A binder at this site has to cover a largely nonpolar surface spread over several helices, while also accommodating the lysine, arginine and aspartate side chains that border it. The target is Dnd system-associated protein 4 from Methanosarcinaceae. All structures and binding effects described here are computed, not observed.

Target sequence: MAVFTDDKYRIKRSKIYEDAMKDLINAQILKTYRDILVLSAAIGYANNRFRPIDKPAADGVLMQFFKSDDKNMMDLLAFIKTKDPTILFTADKYQYFEGYANGGFSILLKILDFVDMEDYASSVNRKETLISLYAHLITGDYVFDDDDFFE

Starting binder sequence: DYVDLPAMTLSELLDYFADKIAEAAKKFKEDGDLDFLYDVLVNLAMYIGVKKDKEKADAEANNN

Predicted starting complex, target first:
Amino acid sequence: MAVFTDDKYRIKRSKIYEDAMKDLINAQILKTYRDILVLSAAIGYANNRFRPIDKPAADGVLMQFFKSDDKNMMDLLAFIKTKDPTILFTADKYQYFEGYANGGFSILLKILDFVDMEDYASSVNRKETLISLYAHLITGDYVFDDDDFFE
Amino acid sequence: DYVDLPAMTLSELLDYFADKIAEAAKKFKEDGDLDFLYDVLVNLAMYIGVKKDKEKADAEANNN
Repeated sequence: MAVFTDDKYRIKRSKIYEDAMKDLINAQILKTYRDILVLSAAIGYANNRFRPIDKPAADGVLMQFFKSDDKNMMDLLAFIKTKDPTILFTADKYQYFEGYANGGFSILLKILDFVDMEDYASSVNRKETLISLYAHLITGDYVFDDDDFFE
Repeated sequence: DYVDLPAMTLSELLDYFADKIAEAAKKFKEDGDLDFLYDVLVNLAMYIGVKKDKEKADAEANNN
């Protein structure tokens, strides 16, 4: 269980990714916005890709949709990024999960070749997505180096 | 939980998760269950991040 949880907080997503996330859910590649954000934050962290949200989408994902392990991940990412345990007692901690999810989602889209294929839902499924992700994680140097590419 | 894993090297971690991926593939072949594979991949990505951070910190300590 996280040290502190703001049950009224809504986890933000970048406006620029709003349509792509909706398409992934509609195509049943990922089931929910929670699933997209948790996976994307883990990918962003694995690849050292953090992108603060510039313009958030109109709605966020309510905290109640996240599992206990997800909230533990949010605390871990905040502490790893800041080295400051006091941030864990405020809602300011959630921005680090949001930043890793935002950065990681761009990697997920490149794994799926989603940006380059506008009719993506007809050619990719959940199995292919997860297998492609496994392949990227075990090679380690797929698209982005650990710390050489900040945009 | 993922943050409390024993101290494995990155190579040991990848070997451990190779076994978990094989188990997930078997579950998918038997049941069509992709949710286990999803969970394994989230965990693998997090542990790769943790081990890369540790290796980076160790390298910085040796250079200073």

The binder is a 64-residue miniprotein that meets the target mainly through its second helix. Each mutant is built on and compared with the current lead, initially the starting design.

## Mutant 1: Ala45Ser

With Ala45Ser included, the binder is predicted to fall far short of the current lead. Binder Ala45, in helix 2, packs against target Ala42 and Leu137, whereas the serine mutant cannot be placed reliably on the target. A hydroxyl may be mildly unwelcome among these nonpolar neighbors, but the contacts do not explain so large a drop.

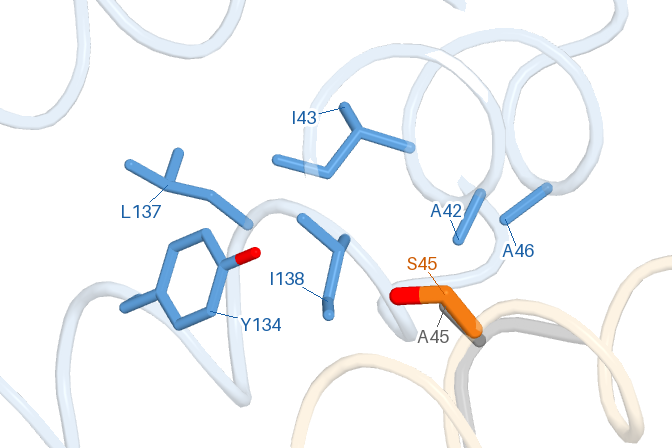
Ala45Ser near target Ala42, Ile43 and Leu137, with the old side chain gray, the new one orange and target residues blue. Here and below, any dashes link polar atoms that lie close in one sampled model; the text counts only contacts that most of the models share.

## Mutant 2: Asp35Leu

For predicted binding, Asp35Leu is strongly detrimental. Binder Asp35, in helix 2, forms salt bridges with target Lys31 and Arg126. Leucine has no charge to offer them, which probably explains why no dependable binding mode emerges.

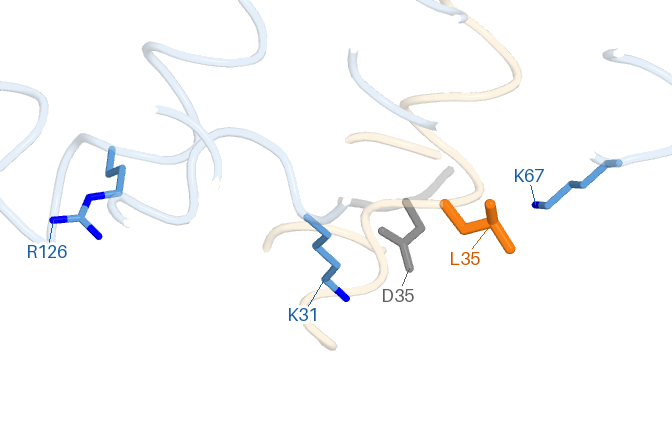
Asp35Leu with target Lys31, Lys67 and Arg126.

## Mutant 3: Phe28Tyr

The binder carrying Phe28Tyr outperforms the current lead in predicted binding. This helix 1 residue lies against target Lys127 before and after the change. A ring with a polar tip may suit a lysine neighbor, though no new hydrogen bond appears to account for the gain. This mutant becomes the current lead.

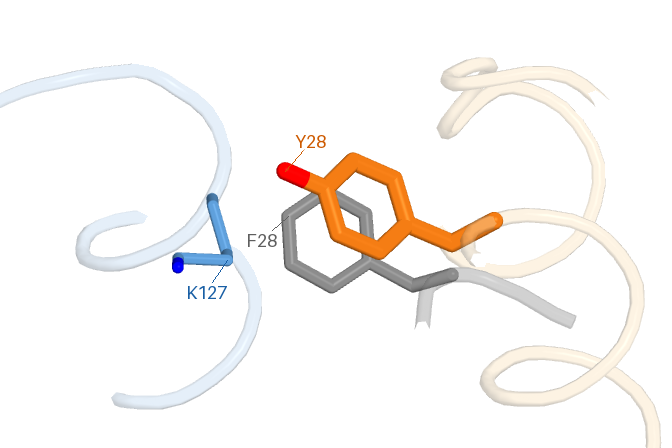
Phe28Tyr beside target Lys127.

## Mutant 4: Pro6Ala

With Pro6Ala in place, the binder is expected to do much worse than the current lead. Binder Pro6, in the N-terminal loop, has no stable contact with the target at this stage, yet the mutant's placement becomes uncertain. Proline restricts the backbone, so its role may be to hold the loop in shape.

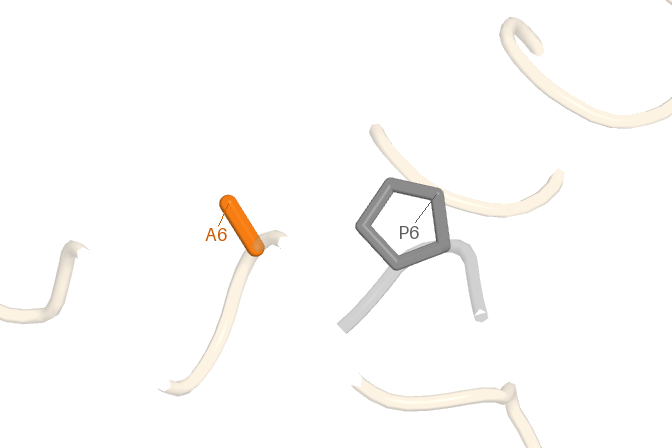
Pro6Ala laid onto the earlier design's pose, with no target residue near enough to draw.

## Mutant 5: Lys52Thr

Lys52Thr is highly unfavorable for modelled binding. Binder Lys52, late in helix 2, hydrogen-bonds to the backbone of target Ala46, while the mutant yields no trustworthy complex. Threonine is probably too short to reach that backbone, and its branched side chain is also less suited to a helix.

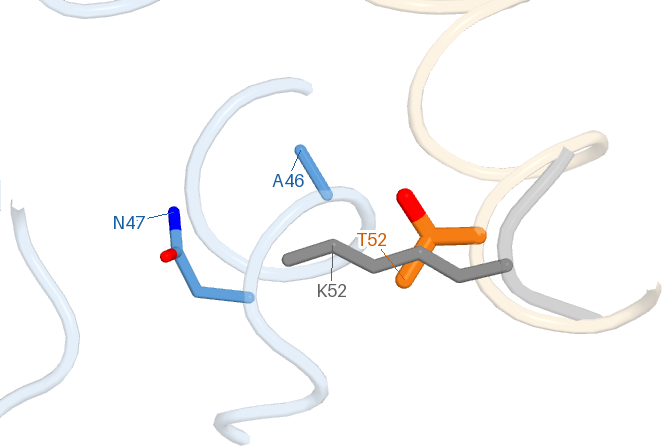
Lys52Thr laid onto the earlier design's pose, near target Ala46 and Asn47.

## Mutant 6: Ala45Leu

The Ala45Leu mutant is predicted to bind far less well than the current lead. Leucine keeps alanine's contacts with target Ala42 and Leu137 and adds Ile43 and Ala46. However, binder Leu37 and Leu41 lose target Leu130, with Leu41 picking up target Leu39 and Leu137, and binder Leu14 loses target Ile138. The extra bulk seems to disturb packing along the helix.

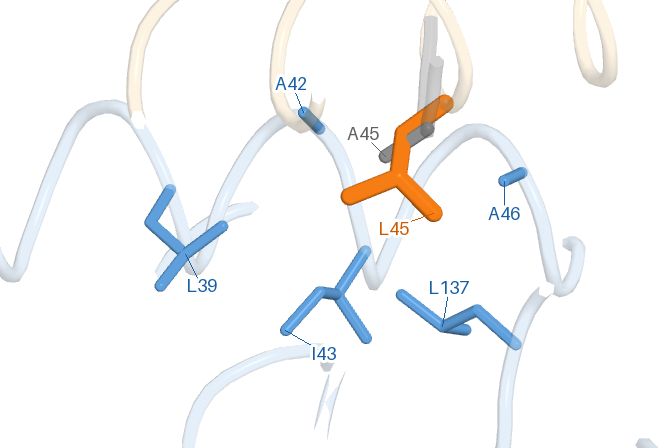
Ala45Leu among target Leu39, Ala42, Ile43, Ala46 and Leu137.

## Mutant 7: Ala18Lys

Once Ala18Lys is included, the binder is expected to outbind the current lead. Binder Ala18, in helix 1, makes no lasting target contact, and the lysine only grazes target Tyr134. Binder Leu14 meanwhile loses target Ile138. These contacts offer no clear reason for the improvement. Lys18 joins Tyr28 in the current lead.

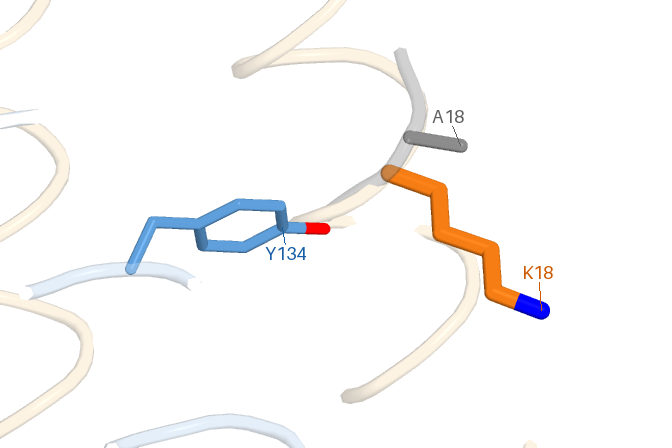
Ala18Lys near target Tyr134.

## Mutant 8: Ala45Leu

On the Lys18 background, Ala45Leu is very damaging to predicted binding. Leucine again adds target Ile43 and Ala46 to alanine's contacts. Binder Leu34 gains target Leu130 and binder Leu37 gains target Tyr134, but binder Leu41 and Leu44, respectively, lose those same partners. The salt bridge from binder Asp33 to target Lys31 also goes. The repeated result suggests that there is little room at position 45.

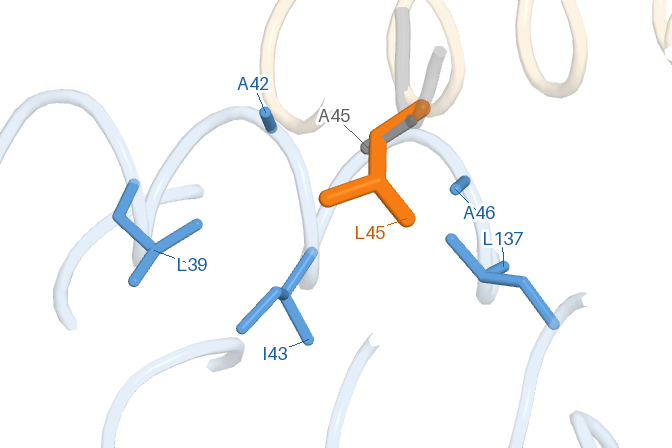
Ala45Leu with target Leu39, Ala42, Ile43, Ala46 and Leu137.

## Mutant 9: Leu34Phe

Carrying Leu34Phe, the binder trails the current lead by a wide margin in computed binding. Binder Leu34, early in helix 2, rests on target Arg126 and Lys127, whereas phenylalanine sits on Leu130 and the binder shifts. Binder Asp33 and Asp35 lose their salt bridges to target Lys31 and Arg126, respectively, and binder Leu44 leaves target Tyr134. The rigid ring apparently cannot fit where leucine does.

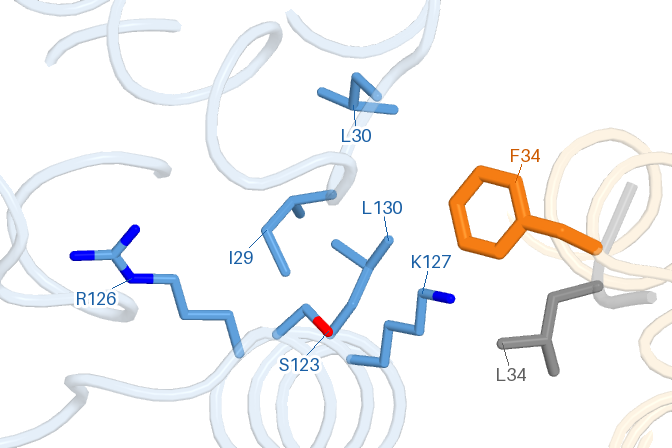
Leu34Phe near target Arg126, Lys127 and Leu130.

## Mutant 10: Asp35Ala

With Asp35Ala, the binder is predicted to lag far behind the current lead. Alanine cannot replace aspartate's salt bridges to target Lys31 and Arg126, and the complex is left poorly defined. Since small alanine and larger leucine fare alike, the missing carboxylate is the likely cause.

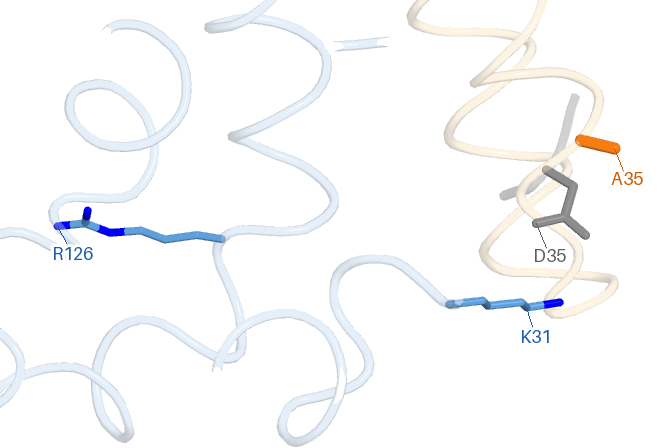
Asp35Ala with target Lys31 and Arg126.

## Mutant 11: Lys18Arg

For modelled binding, Lys18Arg is sharply detrimental. Arginine keeps the positive charge and, like lysine, just brushes target Tyr134, while binder Asp33 loses its salt bridge to target Lys31. The local contacts do not explain the size of the effect, but charge alone seems insufficient at position 18.

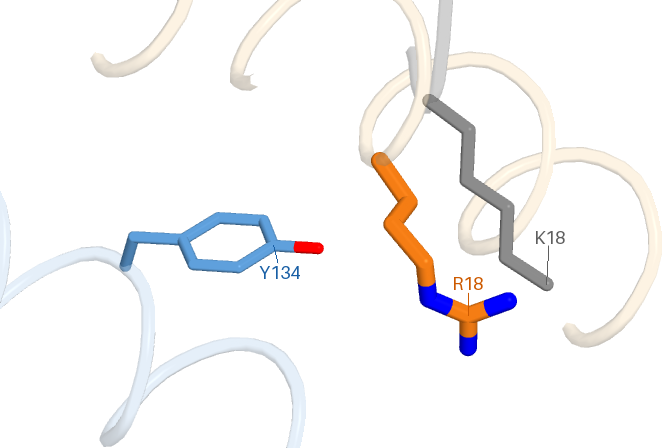
Lys18Arg near target Tyr134.

## Mutant 12: Leu41Thr

The binder bearing Leu41Thr underperforms the current lead in predicted binding. Binder Leu41, midway along helix 2, packs on target Leu130, Leu133 and Tyr134. Threonine touches Tyr134 and Ile138 instead, as the binder moves. Binder Ala25 and Tyr28 gain target Ile131, and Tyr28 also gains Leu130, but binder Ile21, Asp33 and Leu34 lose target Tyr134, Lys31 and Arg126, respectively. A polar side chain plausibly sits poorly in this hydrophobic patch.

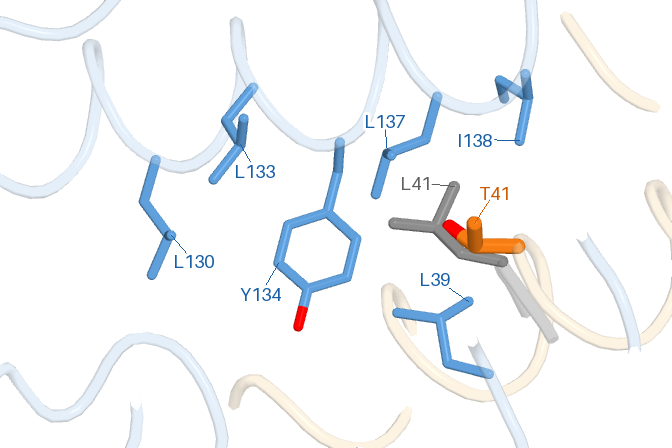
Leu41Thr among target Leu130, Leu133, Tyr134 and Ile138.

## Mutant 13: Leu10Tyr

With Leu10Tyr included, the binder is predicted to outbind the current lead by a large margin. Binder Leu10, in helix 1, has no persistent target contact, but tyrosine hydrogen-bonds to target Lys83. The N-terminal loop also engages: the backbone of binder Asp1 hydrogen-bonds to target Ser68 and Asn72, and binder Tyr2 packs on target Val3.

This added anchoring appears to outweigh the contacts that binder Ile21, Tyr28 and Asp33 lose with target Tyr134, Lys127 and Lys31, respectively. The current lead now carries Leu10Tyr/Ala18Lys/Phe28Tyr.

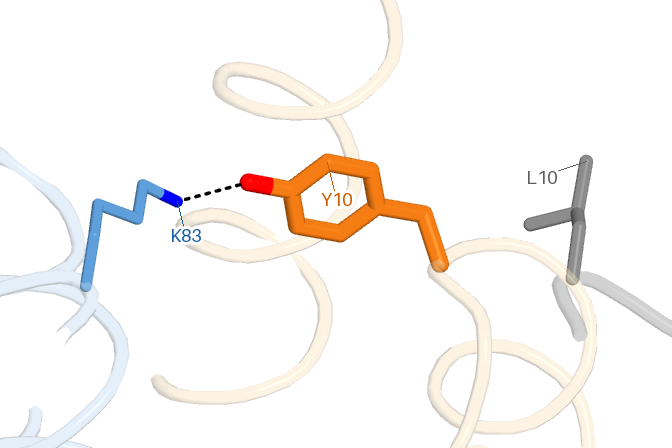
Leu10Tyr with target Lys83, the old binder laid onto the new pose.

## Mutant 14: Val42His

For predicted binding, Val42His is about neutral. In helix 2, histidine packs on target Val38 and Leu39 just as valine does. Its ring evidently supplies enough surface despite being more polar. The current lead keeps Val42.

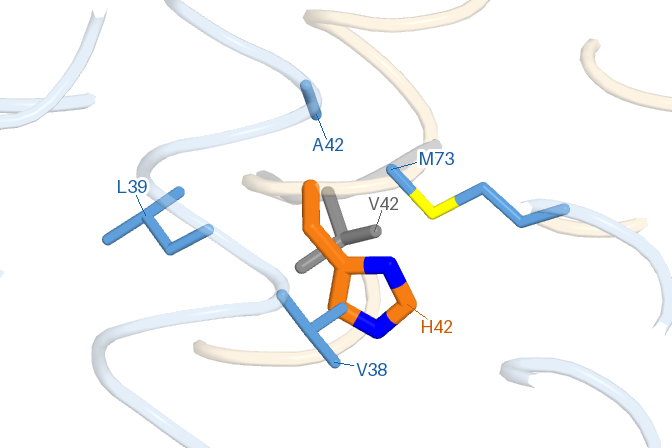
Val42His with target Val38, Leu39, Ala42 and Met73.

## Mutant 15: Leu41Val

The binder carrying Leu41Val roughly matches the current lead in computed binding. Valine retains target Leu130 but not Leu133 or Tyr134. Binder Tyr38 gains target Leu130, while binder Ala45 loses target Ile43. Valine resembles threonine in shape, so nonpolar character may matter more than length here, although the two are tested on different backgrounds. Leu41 stays.

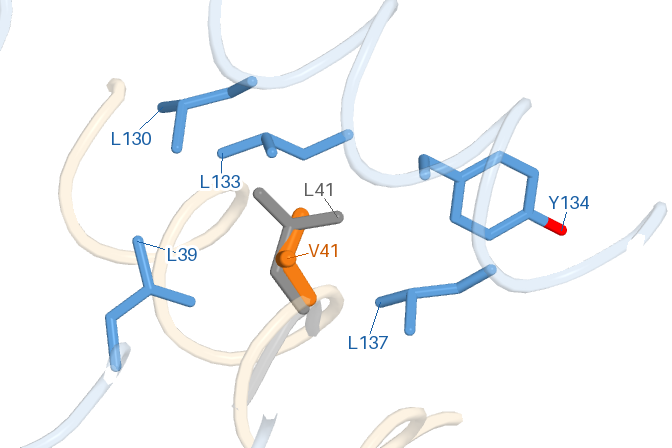
Leu41Val among target Leu130, Leu133 and Tyr134.

## Mutant 16: Ala45Ser

With Ala45Ser on the present background, the binder is expected to track the current lead closely. Alanine here contacts target Ala42, Ile43 and Leu137, and serine keeps only Ala42. The same change is very costly in the starting design, so the more extensive interface may now absorb a modest loss of packing. Ala45 is retained.

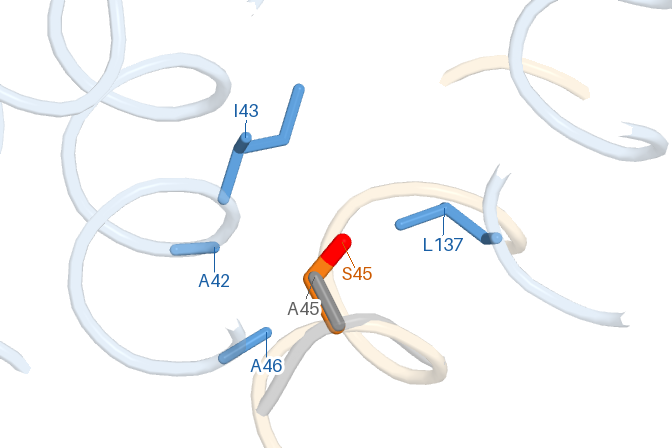
Ala45Ser with target Ala42, Ile43, Ala46 and Leu137.

## Mutant 17: Val42Ala

Val42Ala is severely detrimental to predicted binding. Binder Val42 covers target Val38 and Leu39, and with alanine the binder finds no convincing placement. Given that histidine is tolerated, the position seems to need more bulk than a methyl group provides.

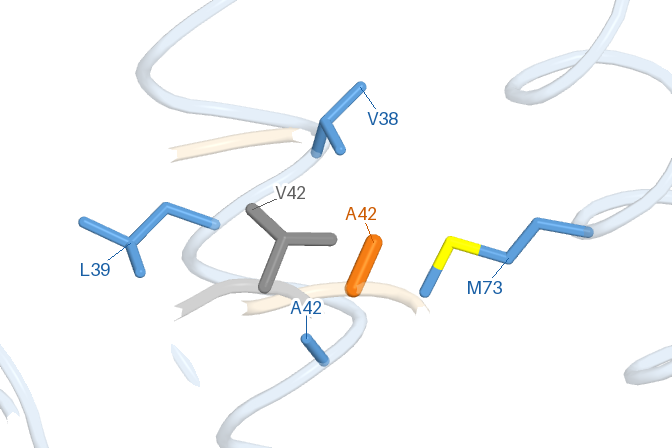
Val42Ala near target Val38, Leu39, Ala42 and Met73.

## What this target wants from a binder

The best design overall is Leu10Tyr/Ala18Lys/Phe28Tyr, which has a confidently modelled interface and is predicted to bind far better than the starting design.

Final binder sequence: DYVDLPAMTYSELLDYFKDKIAEAAKKYKEDGDLDFLYDVLVNLAMYIGVKKDKEKADAEANNN

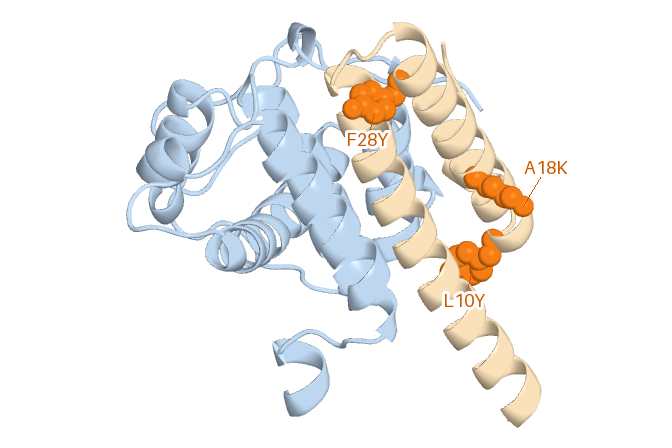
The final complex, with the target pale blue, the binder pale orange and side chains that differ from the start as orange spheres.

The predictions favor a largely nonpolar face on binder helix 2. Position 41 suits leucine or valine against target Leu130, position 42 needs enough bulk to cover target Val38 and Leu39, and position 45 should stay small, with alanine the most dependable choice. Binder Leu37, Tyr38, Leu44, Met46 and Ile48 extend this face but are untested. At its ends, the predictions favor binder Leu34 and Asp35 against the target's basic patch of Lys31, Arg126 and Lys127, and binder Lys52 reaching the backbone of target Ala46.

Outside helix 2, the largest predicted gain comes from binder Tyr10 bonding to target Lys83. In that design the N-terminal loop lies on the target, with binder Pro6 against target Asp75, Leu76, Phe79 and Leu88. Binder Lys18 and Tyr28 are also favored, though neither holds a steady contact in the final complex.

On the binder, the predictions argue against removing the carboxylate at 35, adding bulk at 34 or 45, putting threonine at 41 or 52, and using alanine at 6 or 42. Even the conservative swap to arginine at 18 is best avoided.